Designing a minibinder for Staphylococcus aureus farnesyl pyrophosphate synthetase

Target sequence: MAKLNMNNEIKKVEQRLEKAIKSKDSVLEQASLHLLSSGGKRVRPAFVILSSQFGKDEQTSEQTYQVAVALELIHMATLVHDDVIDKSDKRRGKLTISKKWDQTTAILTGNFFIGIRT

Starting binder: HTFAEELLRRFGGEENGIRNAVDYAKEKYGFSDEAVALIRKIVDVQERLVAGASEASFDELSELQQKLSKVVKAPAQREAIRQFKLFVAIVS

Folding the sequences together gives this model.
Amino acid sequence: MAKLNMNNEIKKVEQRLEKAIKSKDSVLEQASLHLLSSGGKRVRPAFVILSSQFGKDEQTSEQTYQVAVALELIHMATLVHDDVIDKSDKRRGKLTISKKWDQTTAILTGNFFIGIRT
Amino acid sequence: HTFAEELLRRFGGEENGIRNAVDYAKEKYGFSDEAVALIRKIVDVQERLVAGASEASFDELSELQQKLSKVVKAPAQREAIRQFKLFVAIVS
């Protein structure tokens, strides 16, 4: 099998994250996209993908991508909730959800990530 | 119950849990010293990536995993490695 392209694999995870955070509540979706677009390195998804590929010649499975998505959603929830607890104004050079919207929106957005079924 | 689930129960949330899990896996599955040294290097790179250290790369992980794959051939040991790596991803 050809060498795994981690940039492409991370892109596949990010596409699935974008679908997972869709909501009828436009504020929750906008806040979620704000954090998603802030440019995380996706280290935890990368670990999942690389670990699943140990000694394999096969394509990454959909279940592997869904595990990666689940772990990243939990990570994103912790970031949002930690920023609330720490009263942070910025993360990665951008306003936190608390600062751009309000504290209630930030808490609800983090809770939304935890509740997503993957 | 999977080996990853066993590792989560024994070492999940523990400081140095991943390092203790390497020692446990070595004892349980009889990994060679060469395999254990590679596993420890992989863990070291993963910890540096989580901490945001700039020099670690996914290419370095992939290279170390390929070396480990050449050293470990027994199917039970290979499956234990897959489960160990899943455990690490979960607790990181």

Every structure and outcome here is a computed prediction, and none has been confirmed by experiment.

The starting binder is the first template, the design a mutant must beat. Its Gln65 hydrogen-bonds to the backbone of target Leu50 and, like its Arg78, contacts target Phe54. Do Q65F and R78P sacrifice binding strength?

Result: Yes, predicted strength falls sharply, and the mutant cannot be placed reliably. Phenylalanine's side chain cannot make that bond, and proline may disrupt helix 5.

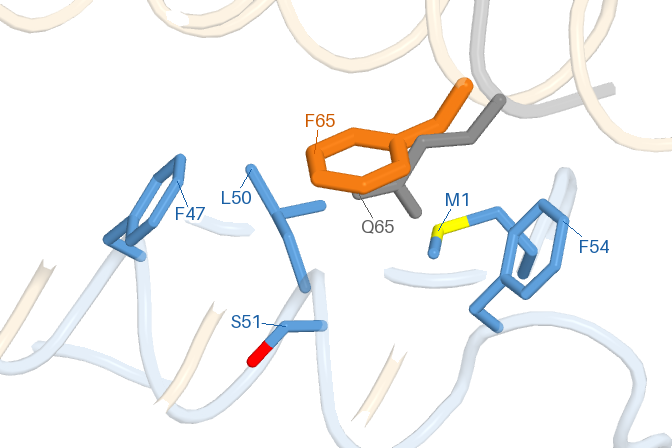
Q65F near target Phe47, Leu50 and Phe54, with the old side chain gray, the new orange and target residues blue. These views use one predicted model apiece and draw its polar contacts as dashes; only those that persist from model to model count as bonds in the text.

Binder Leu68 rests against target Phe54, while Leu86 grazes target Ser51. After L68F and L86M, how well does the binder bind?

Result: Probably far less well. Phe68 still meets target Phe54, and Met86 finds no lasting partner. The ring may be too bulky, though the contacts don't show it.

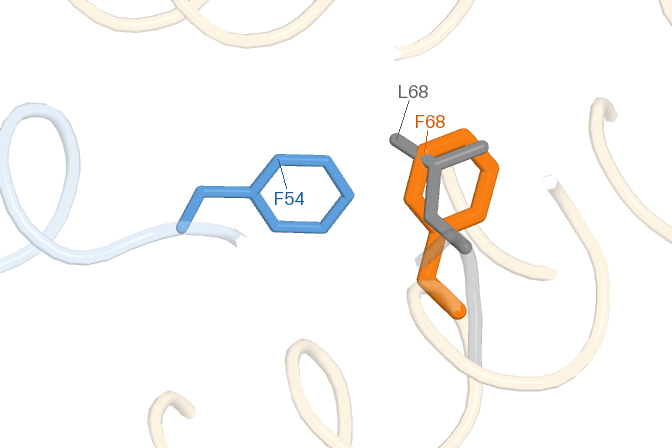
L68F beside target Phe54.

Binder Gln65 bonds to target Leu50, and Ile81 contacts target Phe54. If built, would a Q65N and I81V mutant beat the template?

Result: Most likely, yes, and it becomes the template. Asn65 keeps the backbone bond and adds one to target Gln53, while Val81 still reaches target Phe54. Shorter side chains may let the helices sit more snugly.

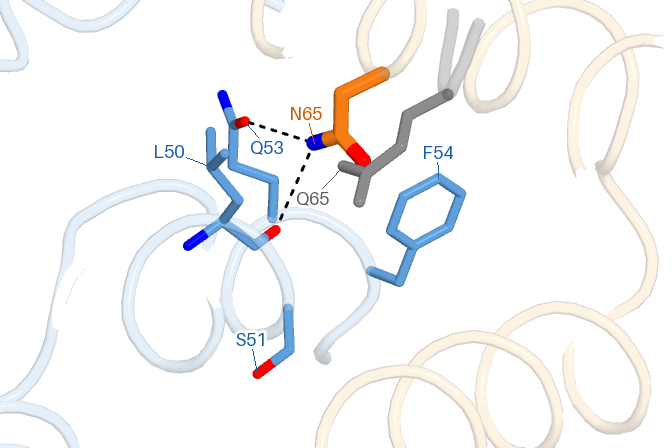
Q65N among target Leu50, Ser51, Gln53 and Phe54.

On binder helix 4, Glu55 skims target Asn7 and Phe58 lies against target Val43 and Ala46. Hypothetically, would E55M and F58L make binding worse or better?

Result: Neither, by prediction, so the template stays. Met55 has no stable contact, and Leu58 only brushes the target. The aromatic ring appears dispensable.

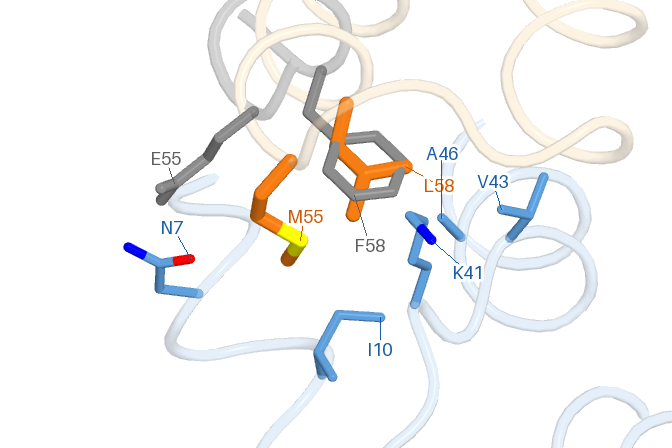
F58L and E55M near target Asn7, Ile10, Val43 and Ala46.

Binder Asn65 bonds to target Leu50 and Gln53, and Ala89 contacts target Phe47. What word describes the binding consequence of N65L and A89E?

Result: Decline, predicted to be steep. Leu65 loses its hydrogen bonds, while Glu89 presses a charge against target Phe47 and Val48. Either could be costly.

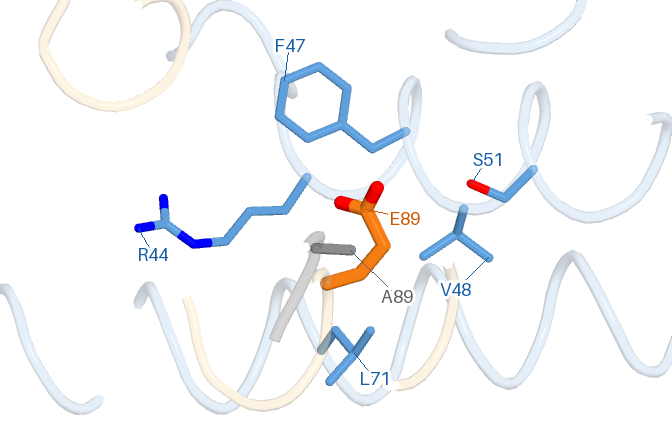
A89E near target Arg44, Phe47 and Val48.

On binder helix 5, Glu79 lightly touches target Phe54, and Leu86 grazes target Val48, Ser51 and Val67. What's the verdict on E79R and L86P?

Result: Unfavourable, with far weaker predicted binding and no dependable placement. Proline lacks the backbone hydrogen a helix needs, so it may distort this one.

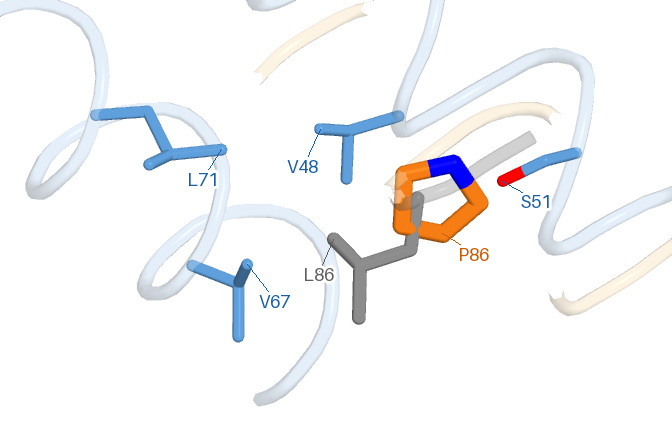
L86P near target Val48, Ser51 and Val67.

Binder Asn65 and Leu68 both contact target Phe54. Do N65R and L68F sacrifice binding strength?

Result: Yes, predicted strength drops heavily, and the binding arrangement becomes uncertain. Both side chains grow, suggesting crowding around that target ring.

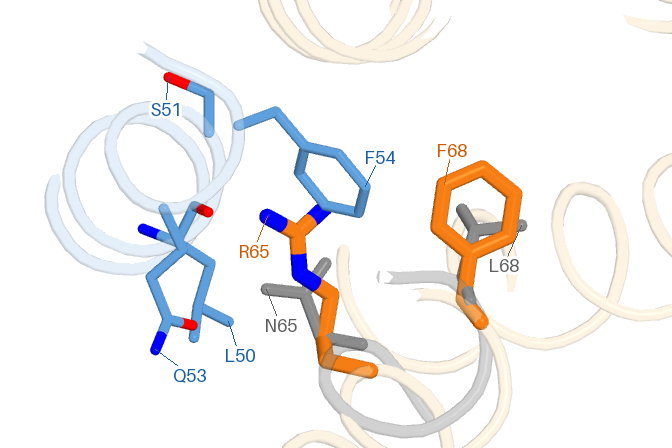
N65R and L68F, laid onto the template's pose, near target Leu50, Gln53 and Phe54.

Binder Leu49 contacts target Val43, while Arg78 touches target Phe54 and bonds to the backbone of target Gln53. After L49V and R78E, how well does the binder bind?

Result: Probably about as well as before, so the template stays. Val49 also reaches target Phe47. Glu78 loses the bond but stays against target Phe54, suggesting that positive charge is optional here.

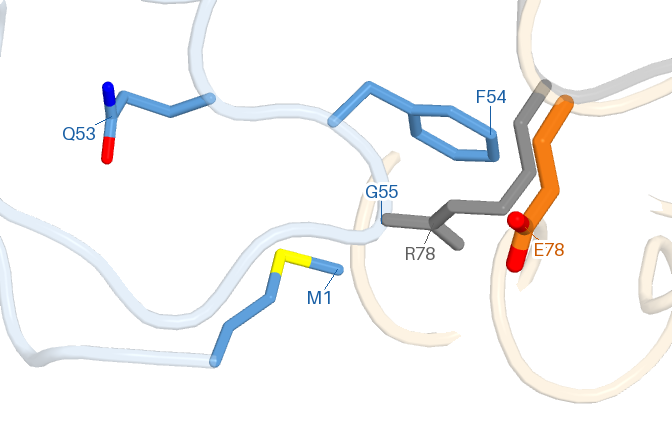
R78E near target Gln53, Phe54 and Gly55.

Binder Glu55 skims target Asn7, and Arg82 lies across target Ser51 and Phe54. If built, would an E55R and R82A mutant beat the template?

Result: Probably not; it would fall far short. Arg55 finds no steady partner, and Ala82 only grazes target Ser51. Removing arginine's long arm plausibly uncovers target Phe54.

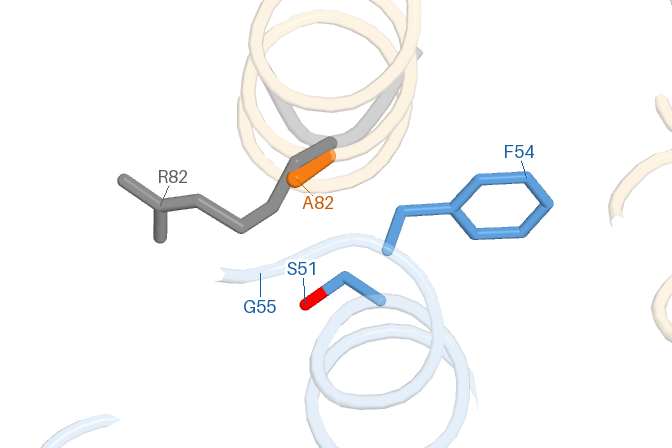
R82A near target Ser51 and Phe54.

Binder Ser62 brushes target Lys3, Leu4 and Leu50, and Glu79 brushes target Phe54. Hypothetically, would S62N and E79A make binding worse or better?

Result: Much worse, by prediction. Neither new residue holds a contact, and binder Arg82 slips off target Ser51. Such small losses hardly explain the drop.

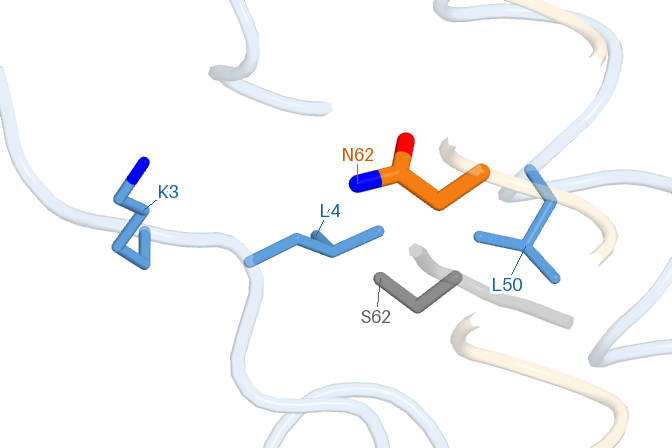
S62N near target Lys3, Leu4 and Leu50.

Binder Phe58 contacts target Val43 and Ala46, while Leu86 grazes target Val48, Ser51 and Val67. What word describes the binding consequence of F58I and L86R?

Result: Decline, in the prediction. Ile58 meets target Met6, Ile10 and Ala46, and Arg86 only skims target Ser51. Isoleucine's branching may fit poorly, or the charge may be unwelcome near the target's valines.

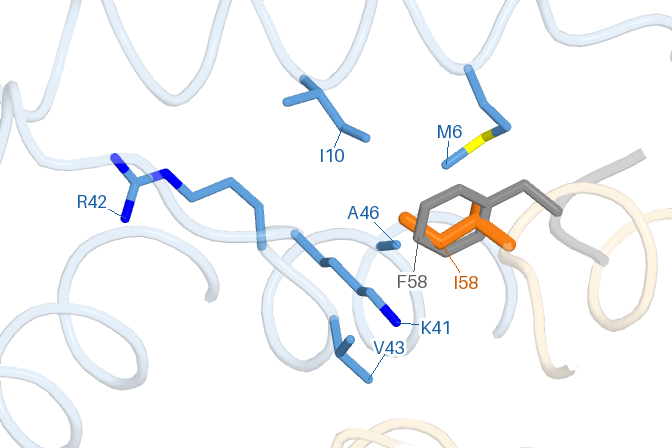
F58I near target Met6, Ile10, Val43 and Ala46.

Binder Asn65 bonds to target Leu50 and Gln53, and Gln66 contacts target Lys3. What's the verdict on N65M and Q66E?

Result: Unfavourable, with weaker predicted binding. Met65 touches target Phe54 without hydrogen bonding, and Glu66 forms no salt bridge with target Lys3. Nothing seems to repay the lost bonds.

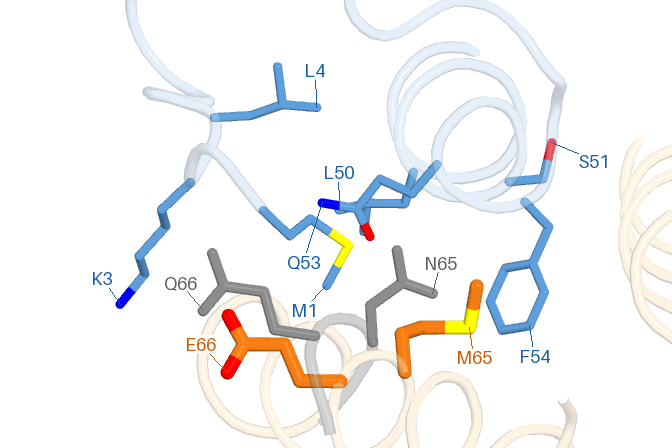
N65M and Q66E near target Lys3, Leu50, Gln53 and Phe54.

Gln46, on binder helix 3, contacts target Phe47, and Lys85, on helix 5, contacts target Ser51 and Phe54. Do Q46R and K85L sacrifice binding strength?

Result: No, predicted strength improves greatly, making this the template. Arg46 stays against target Phe47, while Leu85 spans target Phe47, Leu50, Ser51 and Phe54. Leucine probably suits this oily face better than charged lysine, though Arg46 may share the credit.

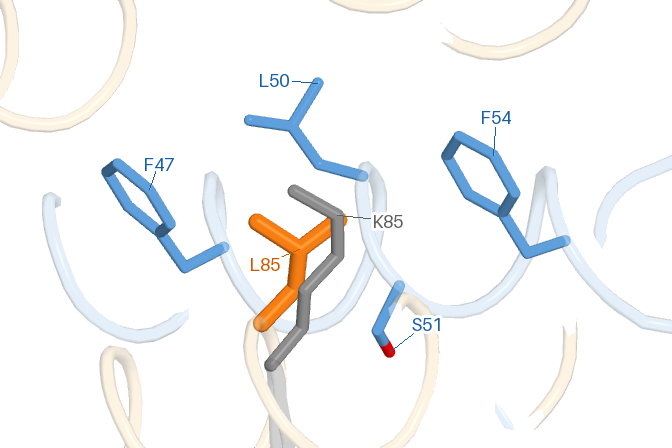
K85L among target Phe47, Leu50, Ser51 and Phe54.

Binder Val88 and Ala89 both contact target Phe47, and Ala89 also meets target Arg44. After V88I and A89Y, how well does the binder bind?

Result: Probably less well. Ile88 stays on target Phe47, and Tyr89 hydrogen-bonds to target Arg44, Leu71 and Glu72. However, binder Ser92 loses its backbone bond to target Arg44, so the added bulk may displace the binder's tip.

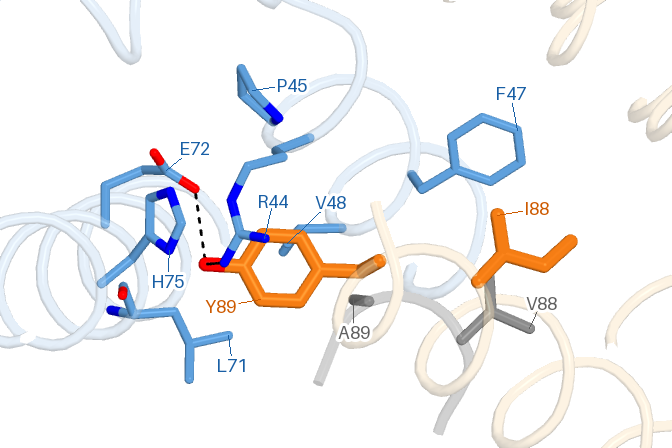
A89Y and V88I near target Arg44, Phe47, Leu71 and Glu72.

Binder Glu55 skims target Asn7, and Phe58 now contacts target Met6, Ile10 and Ala46. If built, would an E55R and F58L mutant beat the template?

Result: Probably not; they'd be even, and the template stays. Arg55 forms a salt bridge with target Glu14 but approaches the positive target Arg42, while Leu58 keeps only target Met6. Gains and losses may cancel.

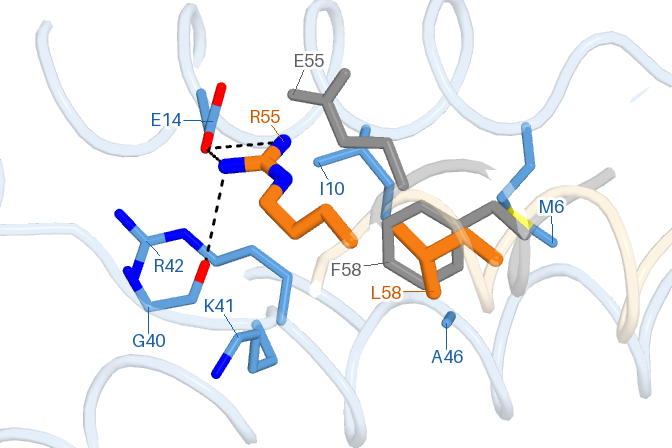
F58L and E55R near target Met6, Ile10, Glu14 and Arg42.

Binder Ala51 grazes target Lys41, and Asn65 bonds to the backbone of target Leu50. Hypothetically, would A51V and N65Y make binding worse or better?

Result: Neither, by prediction, so the template stays. Val51 remains peripheral, while Tyr65 lies against target Leu4, Leu50, Gln53 and Phe54. Broader packing may make up for the lost bond.

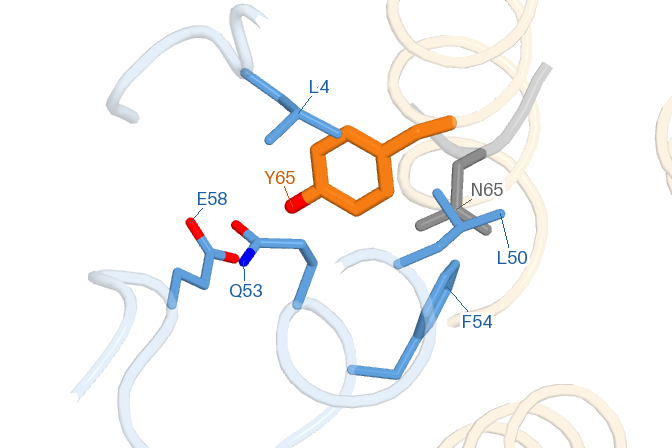
N65Y among target Leu4, Leu50, Gln53 and Phe54.

Binder Arg46 contacts target Phe47, and Asn65 bonds to target Leu50. What word describes the binding consequence of R46Y and N65F?

Result: Decline, as modelled. Tyr46 meets target Val43, Arg44 and Phe47, and Phe65 meets target Phe47, Leu50, Ser51 and Phe54. Yet binder Asn65's bond is gone, as is binder Ser62's bond to the backbone of target Leu4, so the rings may shift the fit.

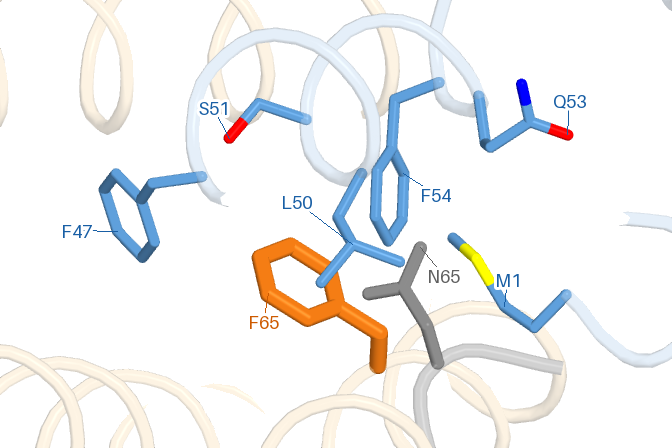
N65F among target Phe47, Leu50, Ser51 and Phe54.

The best design carries Q46R, Q65N, I81V and K85L, and is predicted to bind far better than the start: HTFAEELLRRFGGEENGIRNAVDYAKEKYGFSDEAVALIRKIVDVRERLVAGASEASFDELSELNQKLSKVVKAPAQREAVRQFLLFVAIVS

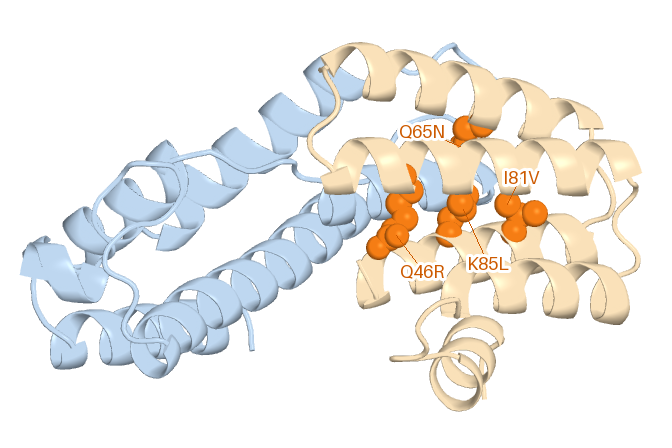
The final complex, target pale blue and binder pale orange, with changed side chains as orange spheres.

The predictions favour covering the hydrophobic helical face formed by target Phe47, Leu50 and Phe54. On the binder, that means leucine at 85, modest nonpolar side chains at 61, 68, 81 and 88, and arginines at 46 and 82 lying against the target's rings. Position 58 accepts phenylalanine or leucine. Small polar residues at 62 and 65 bond to the target's backbone, though tyrosine is tolerated at 65, and alanine at 89 leaves binder Ser92 bonded to target Arg44.

The predictions discourage proline in helix 5, phenylalanine at 68, bulk or charge at 89, and trimming 82 to alanine. Since mutations came in pairs, these individual preferences remain inferences.